The target is the CRISPR-associated endonuclease Cas1 from Planktothrix, possibly a single domain of it: MISLHPSPTDPINSLLSLGYTLLSQNVCSFIELAGLHTHFGNLHVPRDNHPALVSDLMEEFRAQIVDSFVSYLVNSKILLLEDFTSPDELGGVYLQPDALKKYLKHWEEKLYSEVTHPQTGYKVSLRRCIELQVREYIAALMGEVEVYRPMIWKN

Our starting design is a 67-residue minibinder: MDRRLERALASLRAQIRELIQQLDIAEDSEDRDEDVIRQIRRMLQYARRLVRRVERELDRQRRRRRR

A model of the two together, with the target as the first chain:
């Protein structure tokens, strides 16, 4: 008997890939911004090493932020199988335009949602937490802080 | 031979391929959203810049090792 409940692996991978792209560009932007702040404060981050730093930080963030976000969109039925294109000639599956707009809107809402910062206990945006972790990582890399403290999320 | 840079390059190239396709789909939409299109274009431009930076650093590392 053939199952009528198809696996959404290609659609899920498409959602994850887009989320990783969005997050990685935010992280890279925060590294550049930290370079501007550290320039005023005499700390210098080598510009050509930004992509390697993004790779290191993405290992810390992707499950906590992207995988949970994608799971939320699917489990809450914000995105459904009908929100994706049919596979193209290369087998690629992508979001329909209305769904892409929805994805981007929910991504921004997640970034500006309030969370409790794990180390300080203050309520700040998730975007601010990520920015603070990027700055802490850069400070540790440049020798201004001897111990890097990765962000530890409740749950 | 920095494996993190090689992984970053592969990831960025995949990001570029995806963003190009998403852009084509968004631009072909009957009810276009210009803010969404602009955001995808900025993401694509940024990803292309990052590829060039990674390629330069990989070339630099390969030259140092050949000496």
């Amino acid at each position: 008997m053939i199952s009528l409940h198809p696996s959404p692996t290609d659609p899920i991978n498409s959602l994850l890939s887009l989320g990783y792209t969005l997050l990685s560009q935010n992280v890279c932007s925060f590294i550049e911004l930290a370079g501007l702040h550290t320039h005023f404060g005499n700390l210098h981050v080598p510009r050509d090493n930004h992509p390697a730093l993004v790779s290191d930080l993405m290992e810390e963030f992707r499950a906590q932020i992207v995988d949970s976000f994608v799971s939320y969109l699917v489990n809450s039925k914000i995105l459904l199988l009908e929100d994706f294109t049919s596979p193209d000639e290369l087998g690629g599956v992508y979001l329909q335009p209305d769904a892409l707009k929805k994805y981007l809107k929910h991504w921004e809402e997640k970034l500006y949602s309030e969370v409790t910062h794990p180390q300080t206990g203050y309520k700040v945006s998730l975007r601010r937490c990520i920015e603070l972790q990027v700055r802490e990582y850069i400070a540790a890399l440049m020798g201004e802080v001897e111990v890097y403290r990765p962000m530890i999320w409740k749950n | 031979m920095d494996r993190r840079l090689e992984r970053a390059l592969a990831s960025l190239r995949a990001q570029i391929r995806e963003l190009i396709q998403q852009l084509d789909i968004a631009e072909d939409s009957e009810d276009r959203d210009e803010d969404v299109i602009r955001q995808i274009r900025r993401m694509l431009q940024y990803a292309r810049r990052l590829v060039r930076r990674v390629e330069r650093e990989l070339d630099r590392q390969r030259r140092r090792r050949r000496r």

The site is mostly helical, and the binder lays two helices across it. At one end, the target offers Tyr94, Pro97, Leu100 and Leu104. Its Thr21, Gln25 and Cys28 line the middle, and at the other end its Pro51 sits near the acidic Asp48 and Asp56. Every structure and outcome here comes from computation, and none has been measured. We compare each variant with the reference, the best design so far, and substitutions are always in the binder.

We begin with Leu5→Met, Ile40→Ala and Leu50→Pro, which together come out far behind in the prediction. Leu5 only grazes target Ala52, while Ile40 rests on target Leu100 and Leu50 on target Cys28. The variant cannot be placed reliably, so its contacts are unknown. Proline may disrupt the second helix and alanine gives up hydrophobic surface, but we cannot separate the effects.

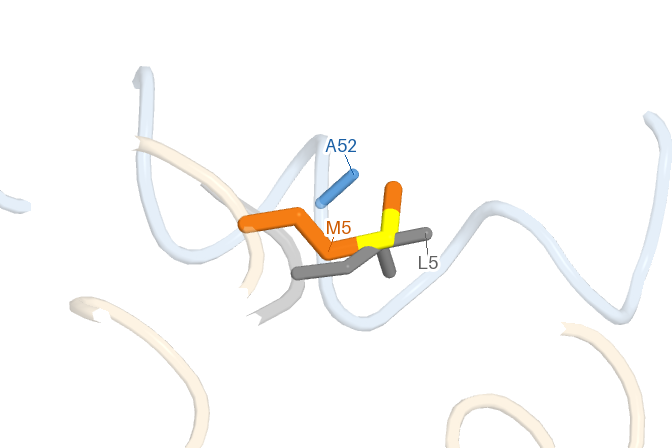
Leu5→Met by target Ala52, with the variant overlaid on the earlier pose, the old side chain gray, the new one orange and target residues blue. The close-ups each come from a single predicted structure, whose polar contacts are dashed; a bond that most other predictions lack is treated as absent in the text.

Glu57→Gly comes out ahead in the prediction. The glutamate, in the second helix, sits close to target Asp48, whereas glycine just brushes that residue and target Asn49. Removing a repulsion between negative charges is the likely benefit. This variant becomes the reference.

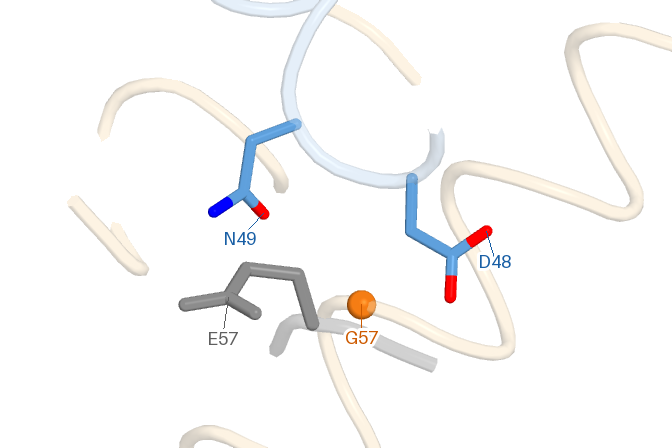
Glu57→Gly beside target Asp48 and Asn49.

With Gln21→Lys, the prediction is about level. The lysine, in the first helix, keeps the glutamine's contact with target Tyr94 and adds a salt bridge to target Asp88. An exposed ion pair may gain little over contact with water, and binder Glu18 also loses a hydrogen bond to target Thr21.

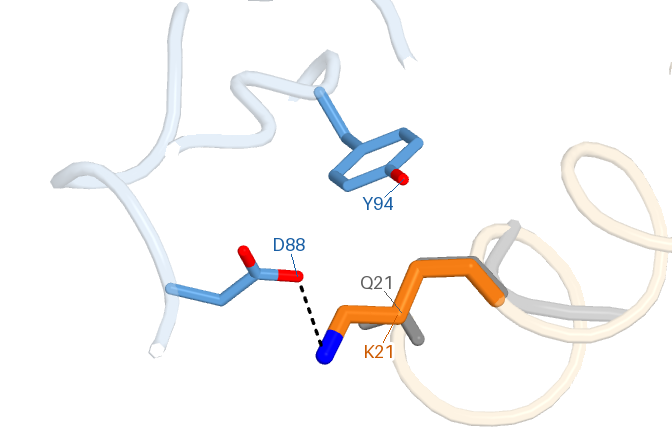
Gln21→Lys with target Asp88 and Tyr94.

Combining Gln21→Lys, Leu50→Glu and Gly57→Val also draws level. The lysine again reaches target Asp88. Glu50 stays on target Cys28 and trades the leucine's contact with target Pro51 for a hydrogen bond to target His50. Val57 settles against target Asp48 and Pro51, but binder Met1, Arg4 and Leu5 lose contacts, perhaps offsetting the gains.

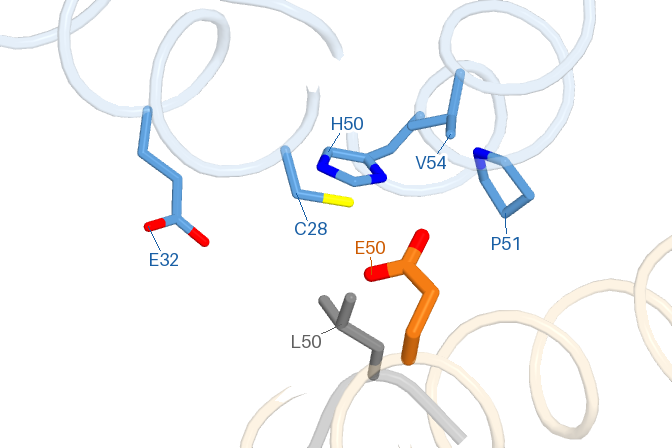
Leu50→Glu among target Cys28, Glu32, His50, Pro51 and Val54.

Arg17→Ala makes no real difference to the prediction. This first-helix arginine hardly reaches target Pro6, and alanine has no lasting contact, so the position seems peripheral.

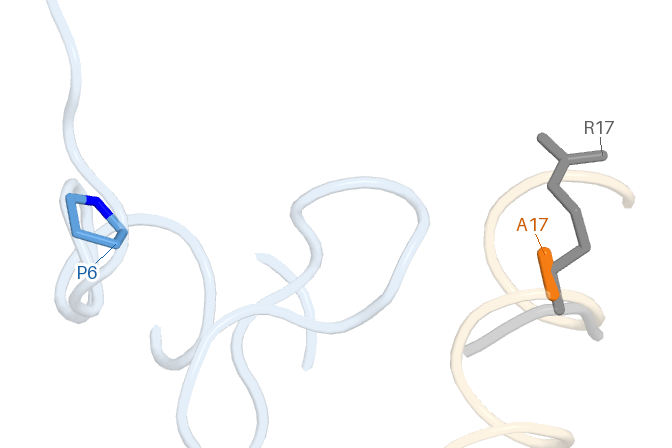
Arg17→Ala near target Pro6.

Leu50→Phe, Arg53→Lys and Arg56→Lys put the design behind in the prediction. The phenylalanine adds target His50 and Val54 to the leucine's partners. Lys53 keeps the salt bridge to target Glu32 but leaves target Arg47 and Asp48, and Lys56 gives up the arginine's salt bridge to that aspartate. The ring's extra packing may not repay those losses.

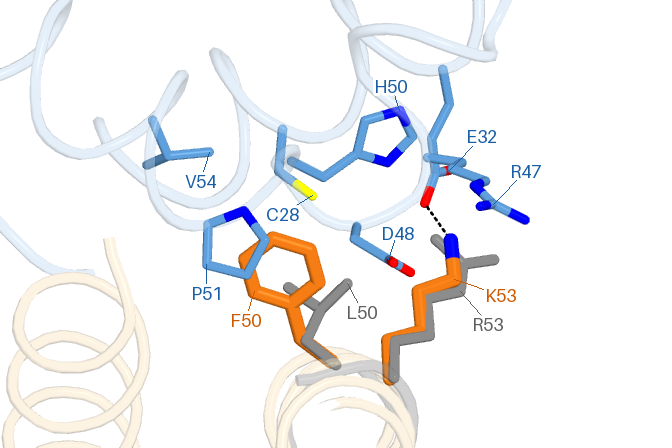
Leu50→Phe and Arg53→Lys, with target residues including Cys28, Glu32, Asp48 and His50.

Glu18→Gln, Tyr46→Lys and Leu50→Glu move the design ahead in the prediction. Glu18 hydrogen-bonds to target Ser17, Leu18 and Thr21; the glutamine instead lies against target Pro8, Ser17 and Tyr94 and bonds to the backbone of target Ser14. Lys46 keeps only target Gln25, shedding the tyrosine's contacts with target Cys28, Ser29 and Glu32. Glu50 again bonds to target His50, and binder Gln22 gains a bond to the backbone of target Leu95. A neutral amide may be easier to bury at position 18 than an acid, though no substitution can take the credit alone. All three enter the reference.

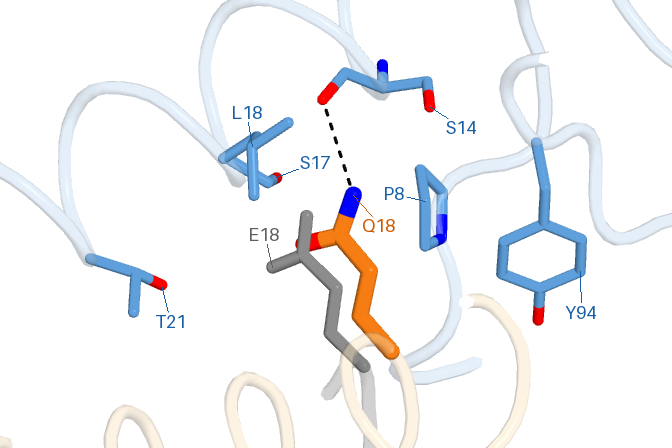
Glu18→Gln among target Pro8, Ser14, Ser17, Leu18, Thr21 and Tyr94.

The prediction places Arg17→Ala, Ile25→Ala and Val54→Asn behind. Ala17 leaves target Pro6, Ala25 keeps target Pro97 but loses Tyr94, and Asn54 scarcely meets target Pro51, where valine sits snugly. Binder Gln22 also lets go of target Tyr94 and Leu95. Since Arg17→Ala was harmless earlier, the lost hydrophobic packing at positions 25 and 54 is the likelier cause.

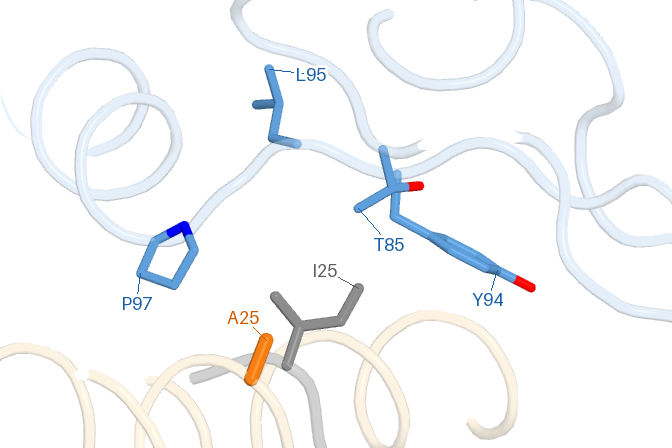
Ile25→Ala with target Thr85, Tyr94, Leu95 and Pro97.

Ala47→Gln runs even with the reference. In the middle of the second helix, alanine only skims target Gln25, while glutamine hydrogen-bonds to it and reaches target Thr21. There is room here, but the new bond may merely replace one with water.

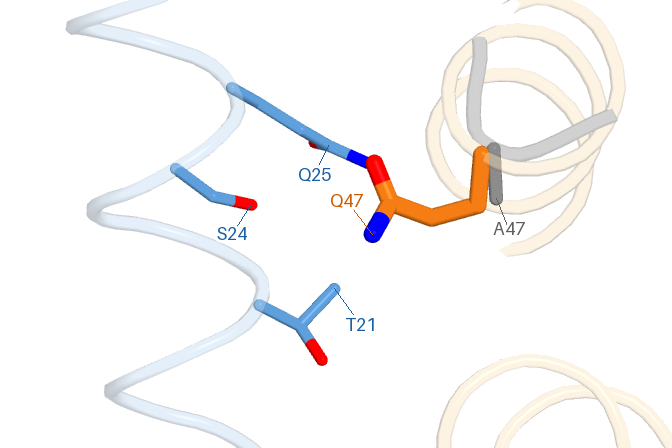
Ala47→Gln facing target Thr21, Ser24 and Gln25.

For Gln39→Arg, the prediction is essentially unchanged. Both side chains lie against target Leu104, early in the binder's second helix, and arginine adds a salt bridge to target Glu108. As at position 21, an extra ion pair brings no evident return.

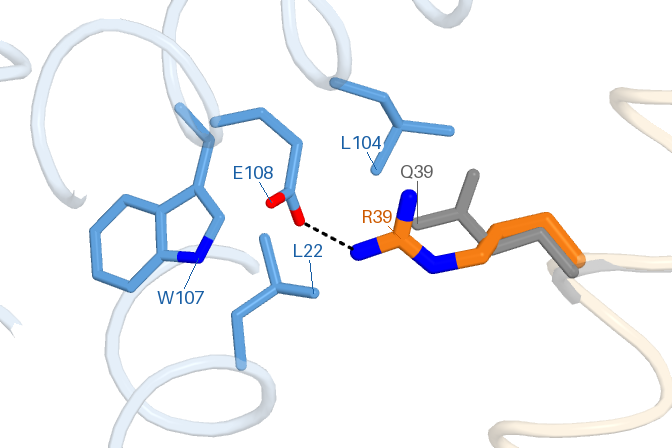
Gln39→Arg near target Leu22, Leu104, Trp107 and Glu108.

Gln15→Leu, Gln21→Pro and Glu50→Ser come out far behind in the prediction. Leu15 still meets target Thr21, and Pro21 still meets target Tyr94. Ser50 abandons target Cys28 and His50, and binder Gln22 loses target Tyr94. These changes seem modest for such a drop. Proline lacks the backbone hydrogen that a helix needs, so strain in the first helix may contribute.

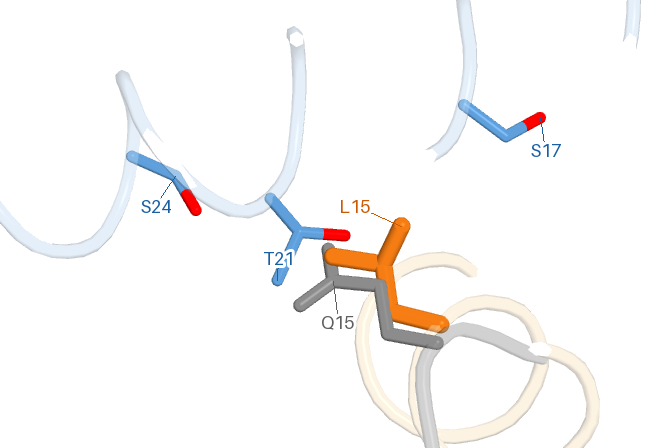
Gln15→Leu beside target Ser17, Thr21 and Ser24.

Val36→Ile, Lys46→Leu and Arg53→Lys leave the prediction about where it was. Ile36 retains target Leu100 and Lys101, and Leu46 retains target Gln25. Lys53 drops the arginine's hydrogen bond to target His50 but preserves the salt bridge to target Glu32. Most partners survive, which may explain the tolerance.

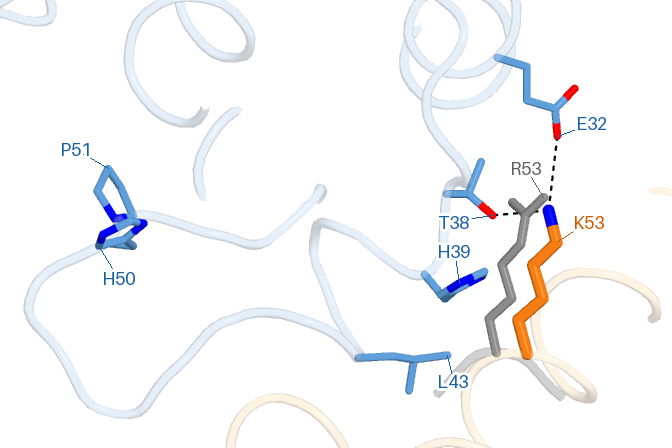
Arg53→Lys with nearby target residues including Glu32, His50 and Pro51.

Leu5→Ile, Gln21→Phe and Ile25→Leu fall behind in the prediction. Ile5 draws back from target Pro51, and Phe21 finds no partner beyond the glutamine's, target Tyr94. Leu25 keeps target Pro97 but swaps Tyr94 for Thr85, and binder Gln22 loses that tyrosine too. Shape appears to count here as well as hydrophobicity.

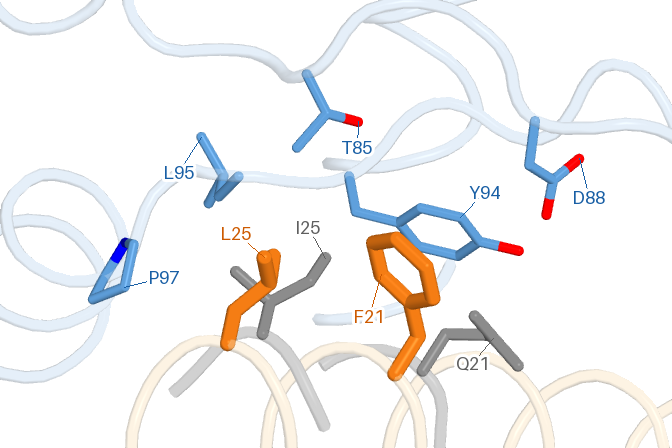
Ile25→Leu and Gln21→Phe with target Thr85, Asp88, Tyr94, Leu95 and Pro97.

Leu5→Tyr, Lys46→Glu and Glu50→His amount to a tie. Tyr5 stays on target Pro51 and bonds to the backbone of target Asp48. Glu46 meets target Gln25 as lysine does, suggesting that charge matters little there. His50 rests on target Cys28 and His50 without the glutamate's hydrogen bond. Binder Arg64 gains a salt bridge to target Asp48 while binder Arg4 loses its own to target Asp56, so the changes may cancel.

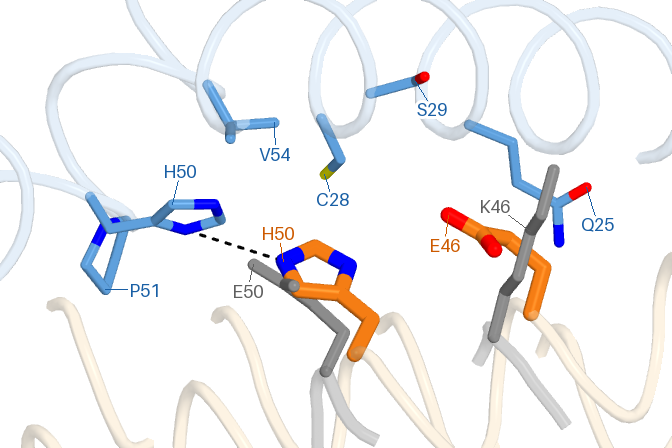
Glu50→His and Lys46→Glu, with target residues including Gln25, Cys28 and His50.

Ala8→Ile, Val36→Leu and Gly57→Val come out ahead in the prediction. Neither Ala8 nor Gly57 holds a lasting contact in the reference. Now Ile8 covers target Pro51 and Ser55, and Val57 covers target Asp48 and Pro51, flanking the proline from both helices. Leu36 keeps target Leu100 and exchanges Lys101 for Pro97, while binder Arg4 gains a hydrogen bond to target Ser55. Filling gaps with nonpolar groups plausibly helps, though Val57 brought no net gain in its earlier combination. We carry all three forward.

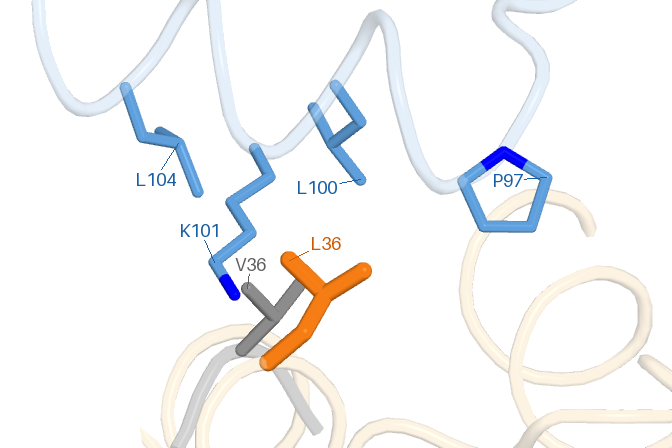
Val36→Leu among target Pro97, Leu100, Lys101 and Leu104.

With Arg4→Tyr, Gln15→Tyr and Arg17→Ser, the design lands far behind in the prediction. The binder shifts on the target. Tyr4 meets target Ile31 and Val54 in place of the arginine's Ala52, Ser55 and Asp56. Tyr15 extends from target Thr21 to Leu22 and Gln25, and Ser17 has no stable partner. Losing the arginine's polar anchor while inserting bulky rings may displace the first helix.

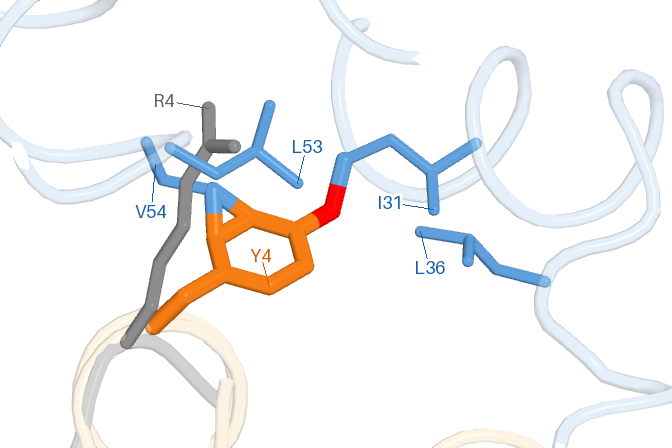
Arg4→Tyr with target Ile31, Leu36, Leu53 and Val54, the old binder overlaid on the new pose.

Arg4→Trp alone comes out behind in the prediction. Tryptophan touches target Ala52 and Ser55, but loses the hydrogen bond to that serine and the salt bridge to target Asp56. Binder Ile8 also slips off target Ser55. This isolates position 4 and suggests that bulk cannot replace the arginine's charge and hydrogen bonding.

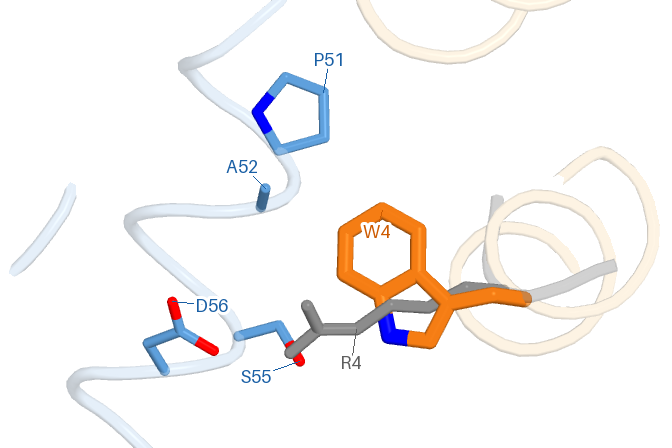
Arg4→Trp by target Pro51, Ala52, Ser55 and Asp56.

Val54→Thr keeps pace with the reference. Threonine has valine's branched shape and preserves the contact with target Pro51, which asparagine largely lost. Fit may matter more here than a purely nonpolar side chain.

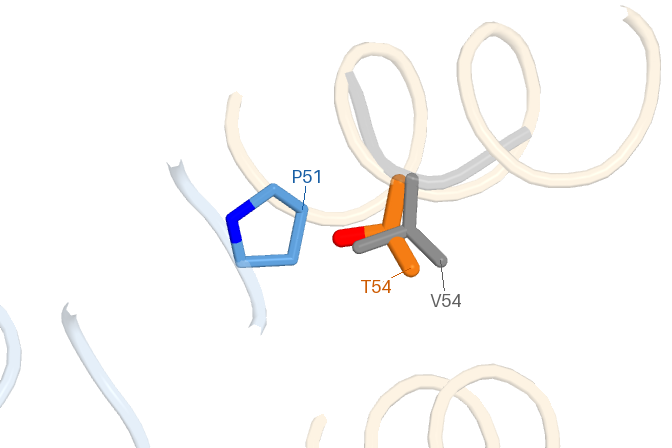
Val54→Thr against target Pro51.

Gln18→Leu, Ala26→Tyr and Arg60→Lys trail far behind in the prediction. The binder adopts a different pose. Leu18 meets target Leu18 and Leu100, giving up the glutamine's contacts with target Pro8, Ser14 and Tyr94. Where Ala26 grazes target Pro97, the tyrosine bonds to target Glu108, and Lys60 loses the arginine's salt bridge to target Asp48. The glutamine's backbone bond may help position the helix, but any of the three could contribute.

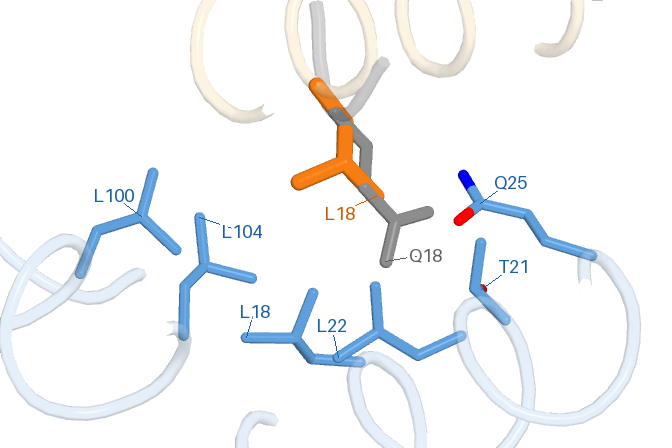
Gln18→Leu with target Leu18, Thr21, Leu22, Gln25, Leu100 and Leu104, the old binder overlaid on the new pose.

The best design overall carries Ala8→Ile, Glu18→Gln, Val36→Leu, Tyr46→Lys, Leu50→Glu and Glu57→Val, the last by way of glycine. It comes out far ahead of the start in the prediction, with a confidently modelled interface.

Here is its sequence: MDRRLERILASLRAQIRQLIQQLDIAEDSEDRDEDLIRQIRRMLQKARREVRRVERVLDRQRRRRRR

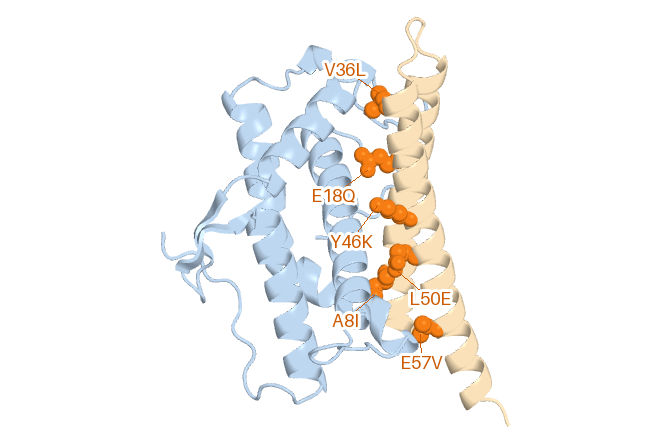
The whole final complex, with the target pale blue, the binder pale orange and side chains that differ from the start as orange spheres.

So what does this target want? The predictions favor well-fitted aliphatic side chains on two patches: binder Leu5, Ile8, Val54 and Val57 around target Pro51, and binder Ile25, Leu36 and Ile40 across target Tyr94, Pro97 and Leu100. Threonine also serves at position 54. They favor arginine at binder position 4, facing target Ser55 and Asp56, and glutamines at 18 and 22 that reach the target's backbone. Binder position 50 does well with glutamate or histidine against target Cys28 and His50, while positions 17, 39, 46 and 47 are more forgiving. Much of this evidence comes from combined substitutions.

The predictions disfavor an acid at binder position 57, next to target Asp48, and an aromatic ring in place of binder Arg4. Variants with proline inside a helix, or with packing residues trimmed to alanine, also fare poorly. Extra salt bridges at the rim bring no predicted gain, so the better prospect is to remove repulsion and fill gaps while keeping the polar anchors.